The target is the MepB protein from Bacilli.

Target sequence: MTKHLQNMQSLDLVKELLQVNHSNTSIEIKTEPWNADYEAFRCELNGQTYMSRRAHKTPKKRGYFFAMWCKDDDNNNRPYQDAEFPMFLVVNVIDGQRFGQFVFPREVLVKQHIISTTSHKGKMALRVYPTWEEDLNPSAAKTQHWQDKYFTNLTIE

Starting binder sequence: DIDLDDDDDDTFDNDESMIREIAKQLFFALQEGDEKALSFLIRVVKEMDPSQRSRVISLLRRLLARQ

In silico complex, binder last:
């Protein structure tokens, strides 16, 4: 029995991204229990590997938050490393009637120091800024600027 | 200690910035009575390493004491 998939609002958005809703193709979903609050799962289709998250709104702050950590052998949190990371990170935003989706290639995560390499340490959390986020401070605006290349606004008007 | 108006923590470049951001978000959730945000942020804190969690709680106590 697939655990907790019934409670993941982002699953349909990922299935639409992968265009499986219009075929008899099933995909295997592997959840990450330590990240369940972000609807965390992995999947693979046609040789492409994906990690998925749902980011959440937090008080008095623009953008949407999620954790970007995994557990080491001692059950301590650490950033993900490049060598272990799937080809893509999908970050889903579901906020009332607003829907959006970021699809980040792994190479972008390396460039932005989000996942660790031998030369730099990655991050334990991330904020994403859909294009509907306005009036951003300078740091957030820089982040939105590079993220926008990977963003699709899925909001139905 | 903690500047509630400072948004520089949104980059999450180190553990200190994450700890400060989570403490600030908890403080605001409590102030506004935002039970959904509070519930979510409590679960975030529960998944942090114990030393990081202790630092978040310590910072939150200091923010609450300023009221």
């Amino acid at each position: 029995m697939t655990k907790h998939l019934q409670n993941m609002q982002s699953l349909d958005l990922v299935k639409e991204l992968l265009q499986v809703n219009h075929s008899n193709t099933s995909i295997e979903i592997k959840t990450e229990p330590w990240n369940a609050d972000y609807e965390a799962f992995r999947c693979e289709l046609n040789g492409q590997t994906y990690m998925s998250r749902r980011a959440h709104k937090t008080p008095k702050k623009r953008g949407y938050f999620f954790a970007m950590w995994c557990k080491d052998d001692d059950n301590n949190n650490r950033p993900y490393q490049d060598a272990e990371f799937p080809m893509f990170l999908v970050v889903n935003v579901i906020d009332g009637q607003r829907f959006g989706q970021f699809v980040f290639p792994r190479e972008v995560l390396v460039k932005q120091h989000i996942i660790s390499t031998t030369s730099h340490k990655g991050k334990m959390a991330l904020r994403v800024y859909p294009t509907w986020e306005e009036d951003l401070n300078p740091s957030a605006a820089k982040t939105q600027h590079w993220q926008d290349k990977y963003f699709t606004n899925l909001t139905i008007e | 200690d903690i500047d509630l108006d400072d948004d520089d923590d949104d980059t999450f470049d180190n553990d200190e910035s994450m700890i400060r951001e989570i403490a600030k978000q908890l403080f605001f959730a409590l102030q506004e009575g935002d039970e959904k945000a509070l519930s979510f942020l409590i679960r975030v804190v529960k998944e942090m390493d114990p030393s990081q969690r202790s630092r978040v709680i310590s910072l939150l106590r200091r923010l609450l004491a300023r009221q």

Nothing here is measured: every structure and outcome is a computed prediction.

Computed scoring of glycine in place of the binder's Asp13 puts the first candidate below the starting design, which remains the template, the best design so far. Asp13, in a loop, forms a salt bridge with the target's Lys123, whereas glycine only grazes it. Losing that charge pair probably explains the drop on this template.

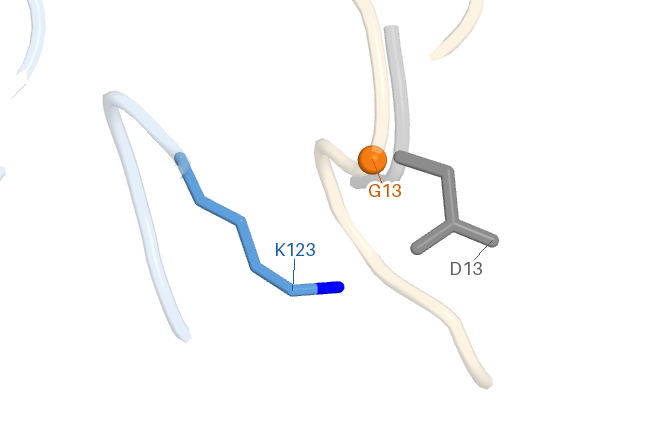
Glycine in place of Asp13 beside target Lys123, with the old residue gray, the new one orange and the target blue. Throughout, dashed lines are the polar contacts of just the one model drawn; the text counts only contacts that most of the models share.

Modeling suggests that, with alanine in place of Gln25 in helix 1 and arginine in place of Leu41 in helix 2, the binder loses affinity. Alanine gives up hydrogen bonds to the target's Thr58 and Pro59 backbone, while arginine gains one to its Tyr38. The pose shifts, and binder Phe12 comes off target Phe65 and Ala125. Either mutation could be responsible.

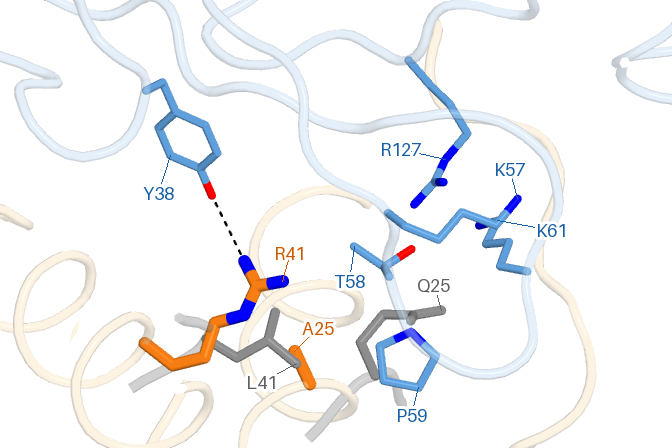
Alanine in place of Gln25 and arginine in place of Leu41, with target Tyr38, Thr58 and Pro59.

If the binder takes phenylalanine in place of Arg43 and threonine in place of Val56, it is predicted to bind more strongly, and this candidate becomes the template. Position 43, in helix 2, loses its salt bridge to target Asp37 but still lies against it; position 56, in helix 3, makes no lasting contact. Binder Phe12 gains a backbone hydrogen bond with target Met124, but the local contacts do not explain the improvement.

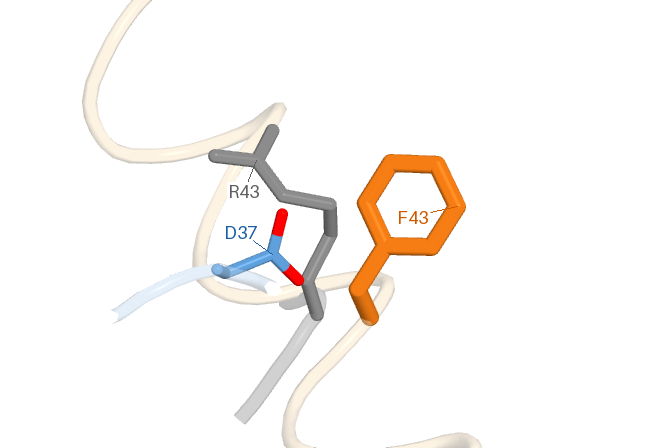
Phenylalanine in place of Arg43, beside target Asp37.

A candidate with glutamate in place of both Thr11 and Phe12, lysine in place of Met18 and leucine in place of Gln52 scores far below the template in the prediction. The binder's loop lets go of target Phe65, Lys123, Met124 and Ala125, and position 18 in helix 1 loses target Trp69 and Ala125. Charged side chains plausibly suit this largely hydrophobic patch poorly, though no mutation is isolated.

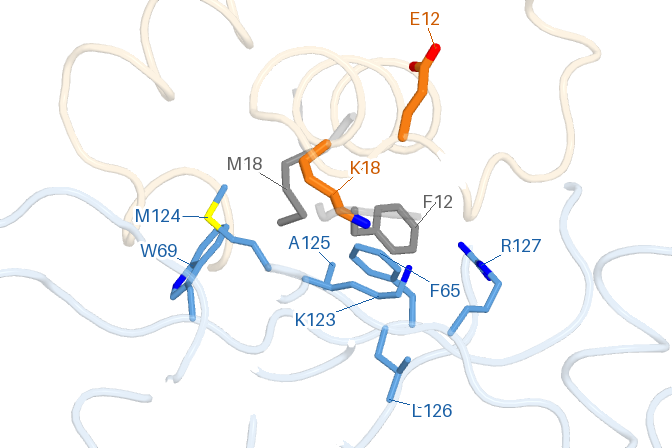
Lysine in place of Met18 and glutamate in place of Phe12, with target Phe65, Trp69, Met124 and Ala125.

Modeling suggests that, with asparagine in place of Asp7 and alanine in place of Glu47, the binder roughly retains its affinity, so the template stands. Loop position 7 only brushes the target either way. In helix 2, alanine loses target Trp34 but keeps backbone hydrogen bonds to target Lys71 and Asn77, which need no long side chain.

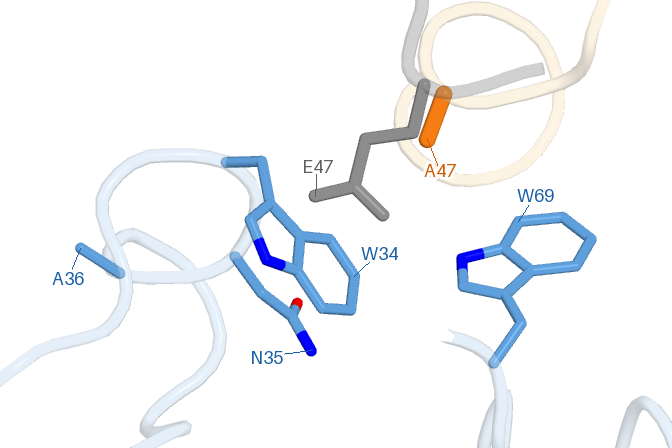
Alanine in place of Glu47, with target Trp34, Asn35 and Trp69.

Given asparagine in place of Asp49, the binder is expected to bind more strongly, and the mutation joins the template. Aspartate in this loop rests against target Asn76; asparagine hydrogen-bonds to it while keeping a link to target Asn77. A neutral amide can both donate and accept hydrogen bonds, which may suit this asparagine-rich target loop.

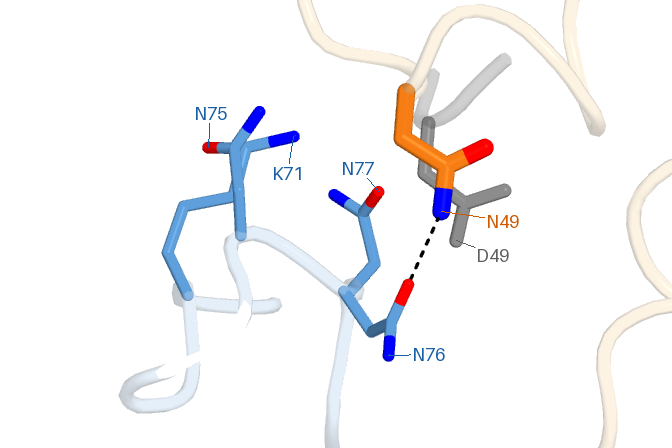
Asparagine in place of Asp49, with target Asn75, Asn76 and Asn77.

Computed scoring of alanine in place of Gln25, histidine in place of Glu32, leucine in place of Phe43 and methionine in place of Glu47 puts the candidate about level with the template, which stays. Histidine trades a salt bridge with target Lys60 for packing, and alanine loosens contact with target Thr58. Leucine still meets target Tyr38, and methionine target Trp34 and Trp69, so preserved packing may account for the tie.

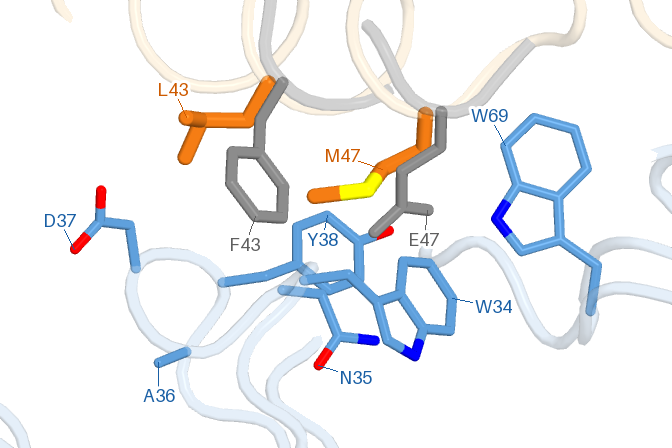
Methionine in place of Glu47 and leucine in place of Phe43, with target Trp34, Tyr38 and Trp69.

With leucine in place of Phe40 and alanine in place of Val44, modeling suggests a loss of affinity. Both helix 2 side chains shrink: leucine keeps target His56 but loses Phe65, and alanine hardly reaches target Trp69. Thinner coverage of these aromatic rings is a likely cause, though the two effects cannot be separated.

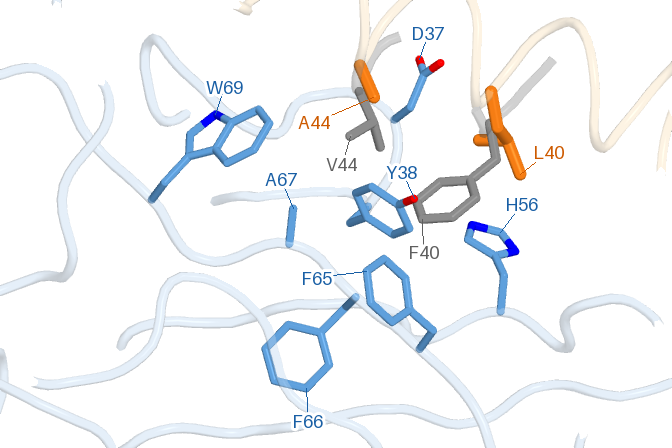
Leucine in place of Phe40 and alanine in place of Val44, with target His56, Phe65 and Trp69.

If the binder carries alanine in place of Phe12, it is predicted to bind less strongly. The backbone hydrogen bond with target Met124 survives, but this residue's packing against target Phe65 and Ala125 disappears, as do backbone bonds from its two neighbors. The ring appears both to cover a hydrophobic patch and to steady the loop.

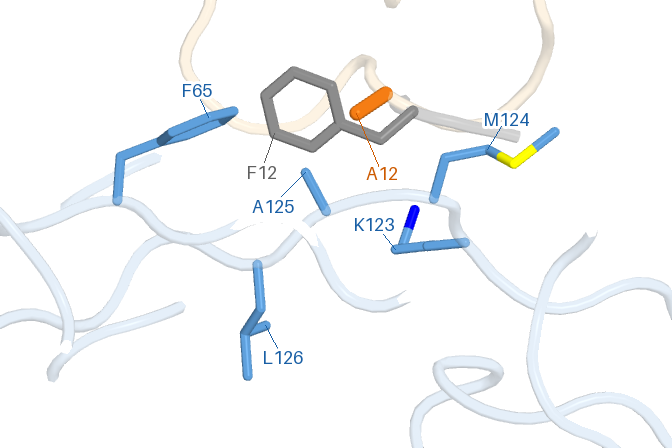
Alanine in place of Phe12, with target Phe65, Met124 and Ala125.

The prediction places aspartate in place of Glu21 far below the template. This helix 1 residue still forms salt bridges with target Lys61 and Arg127 but, one methylene shorter, no longer lies against target Phe65. Binder Lys36 also comes near the like-charged target Arg54. Reach seems to matter here, since keeping the charge is not enough.

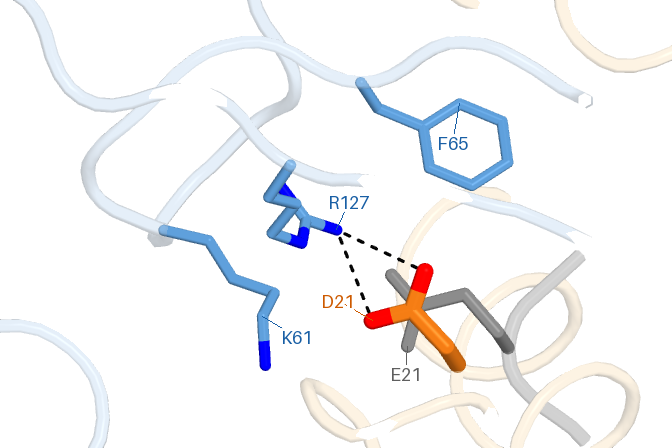
Aspartate in place of Glu21, with target Lys61, Phe65 and Arg127.

Modeling suggests that, with tyrosine in place of Asp7 and tryptophan in place of Val44, the binder loses a great deal of affinity. Tyrosine drops the hydrogen bonds to target Asn137. Tryptophan extends beyond target Trp69 to Phe65, Ala67 and Ala125, while binder Thr11, Asp13 and Met18 lose contacts. The large ring may crowd its neighbors, although the tyrosine could also be at fault.

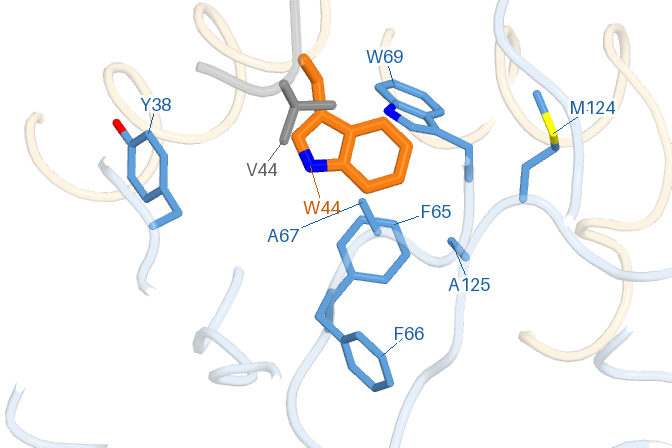
Tryptophan in place of Val44, with target Phe65, Ala67, Trp69 and Ala125.

If the binder takes valine in place of Phe12, aspartate in place of Asn14, threonine in place of Ile22 and tyrosine in place of Asp34, it is expected to bind far less strongly. It cannot be placed reliably on the target, so there are no new contacts to read. Binder Phe12 and Ile22 both meet target Phe65 in the template, and weakening them together is one possible cause.

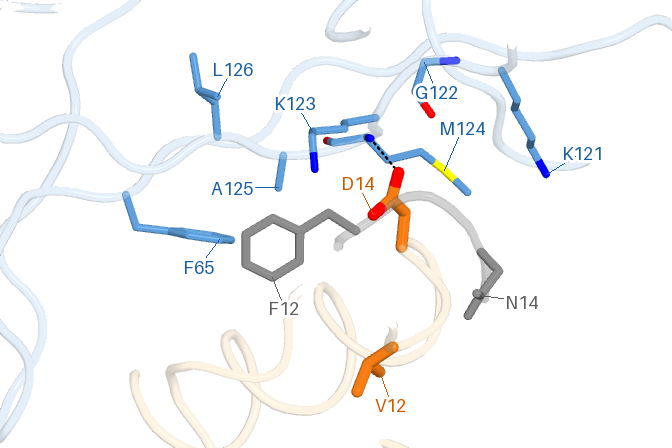
Aspartate in place of Asn14 and valine in place of Phe12, with target Phe65, Lys121 and Met124.

Computed scoring of methionine in place of Glu32 and isoleucine in place of Phe43 leaves the candidate about even with the template, and neither is kept. Methionine lies along target Lys60 instead of pairing with its charge, and isoleucine maintains contact with target Tyr38. Both positions seem tolerant.

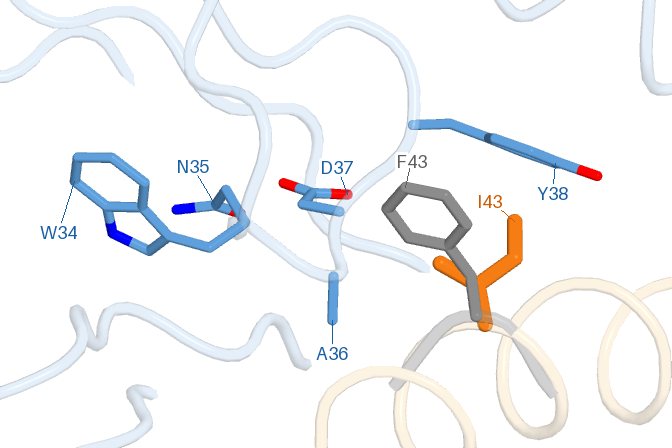
Isoleucine in place of Phe43, with target Asp37 and Tyr38.

With serine in place of Asp13 and phenylalanine in place of Ile22, the modeled affinity falls sharply. The binder's loop loses backbone bonds to target Lys121 and Lys123. In helix 1, the new ring still meets target Phe65, but binder Glu21 no longer does. Extra bulk may disturb a close fit, though the serine could contribute.

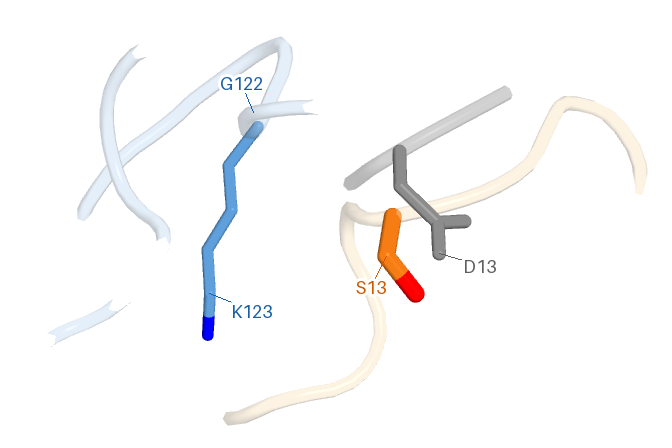
Serine in place of Asp13, with target Gly122 and Lys123.

Given serine in place of Asn14, proline in place of Asp15, tryptophan in place of Phe28 and methionine in place of Gln52, the binder is predicted to bind more strongly, and all four enter the template. Proline in helix 1 settles against target Met124, and methionine in helix 3 against target Trp69 and Asn77, where their polar predecessors made only glancing contact. Tryptophan keeps the packing against target Pro59 and Lys60, and serine stays peripheral. Added nonpolar contact is a plausible reason, but no single mutation can take the credit.

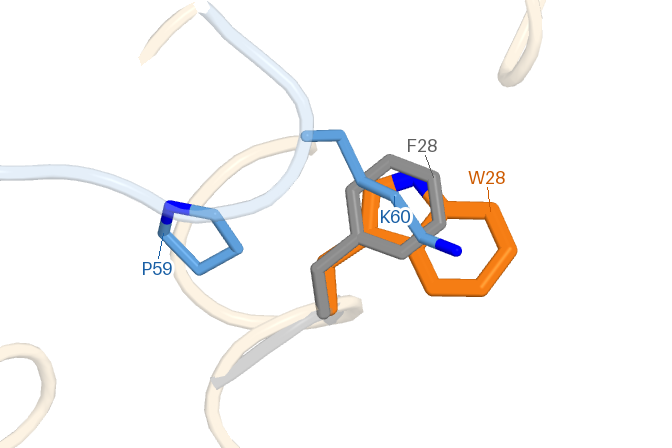
Tryptophan in place of Phe28, with target Pro59 and Lys60.

A candidate with glutamate in place of Asp7, alanine in place of Asp13 and tyrosine in place of both Phe12 and Phe40 is computed to be about level with the template, which stands. Glutamate hydrogen-bonds to target Asn137, while alanine loses the bond to target Lys121. Both tyrosines still cover target Phe65, and the one at 40 adds a hydrogen bond to the target's Ala67 backbone. Keeping the rings probably preserves the fit.

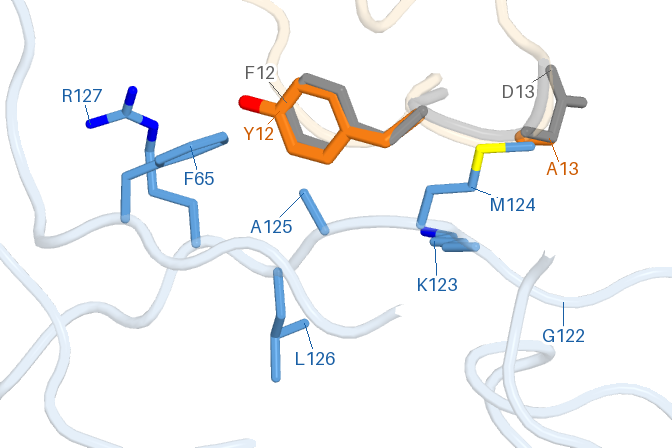
Tyrosine in place of Phe12 and alanine in place of Asp13, with target Phe65, Lys123 and Ala125.

Modeling suggests that, with methionine in place of Ala29 in helix 1, the binder loses affinity. Either side chain only skims target Pro59, and binder Asn49 loses a hydrogen bond to the target's Asn75 backbone. The local contacts offer no clear explanation.

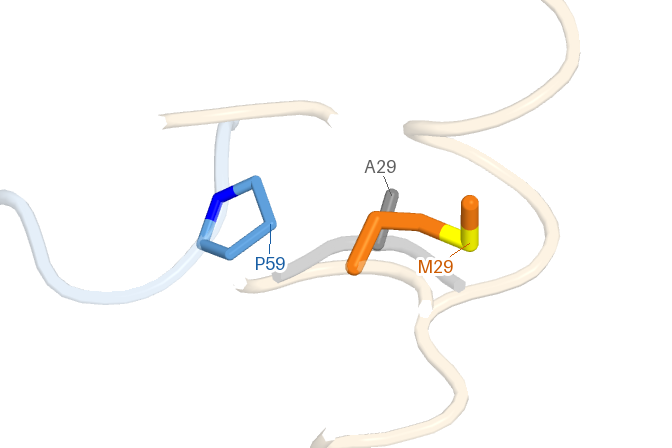
Methionine in place of Ala29, beside target Pro59.

If the binder has proline in place of Asp6 and glycine in place of Asp13, it is expected to bind about as strongly, and the template is unchanged. Proline adds loop packing against target Lys60, while glycine loses the backbone bond to target Lys121. The same glycine hurts in the first candidate; here proline may compensate, or there may be less to lose because Asp13 no longer forms its salt bridge.

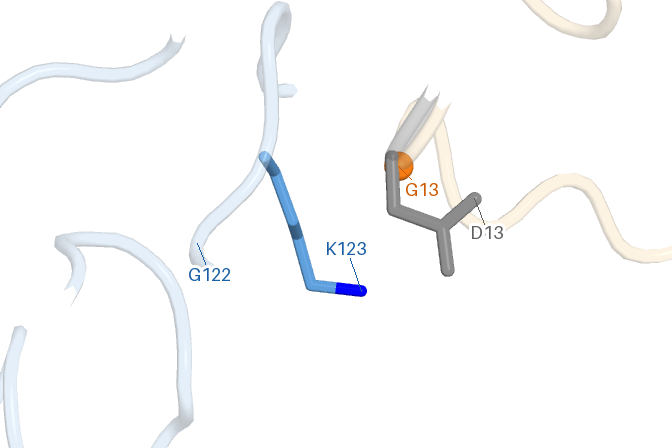
Glycine in place of Asp13, with target Gly122 and Lys123.

The best design overall carries Ser14, Pro15, Trp28, Phe43, Asn49, Met52 and Thr56. It is predicted to be far better than the start, with a confidently modeled interface.

Final binder sequence: DIDLDDDDDDTFDSPESMIREIAKQLFWALQEGDEKALSFLIFVVKEMNPSMRSRTISLLRRLLARQ

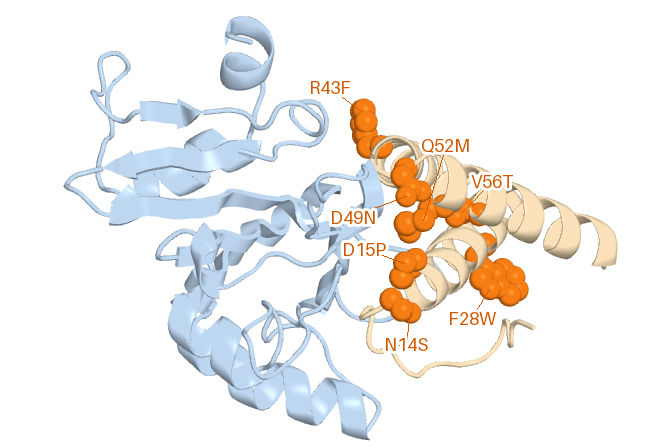
The final complex, with the target pale blue, the binder pale orange and side chains that differ from the start as orange spheres.

The predictions favor a binder that closely covers the target's Phe65, Trp69, Met124 and Ala125. On the binder, that means aromatic rings at 12 and 40 and moderately sized nonpolar side chains at 18, 22 and 44, with Pro15 and Met52 possibly extending the patch. They also favor glutamate at 21 to reach target Lys61, Arg127 and Phe65, asparagine at 49 facing the target's asparagine loop, and a backbone at 11 to 13 that hydrogen-bonds along target Lys121 to Met124. Binder positions 32, 43 and 47 accept several side chains that preserve packing.

The predictions argue against removing the ring at 12, shortening Glu21 or putting methionine at 29. Less certainly, because these mutations come in groups, they also disfavor charges at 12, 18 or 41, bulky rings at 22 or 44, and shrinking 40 and 44 together.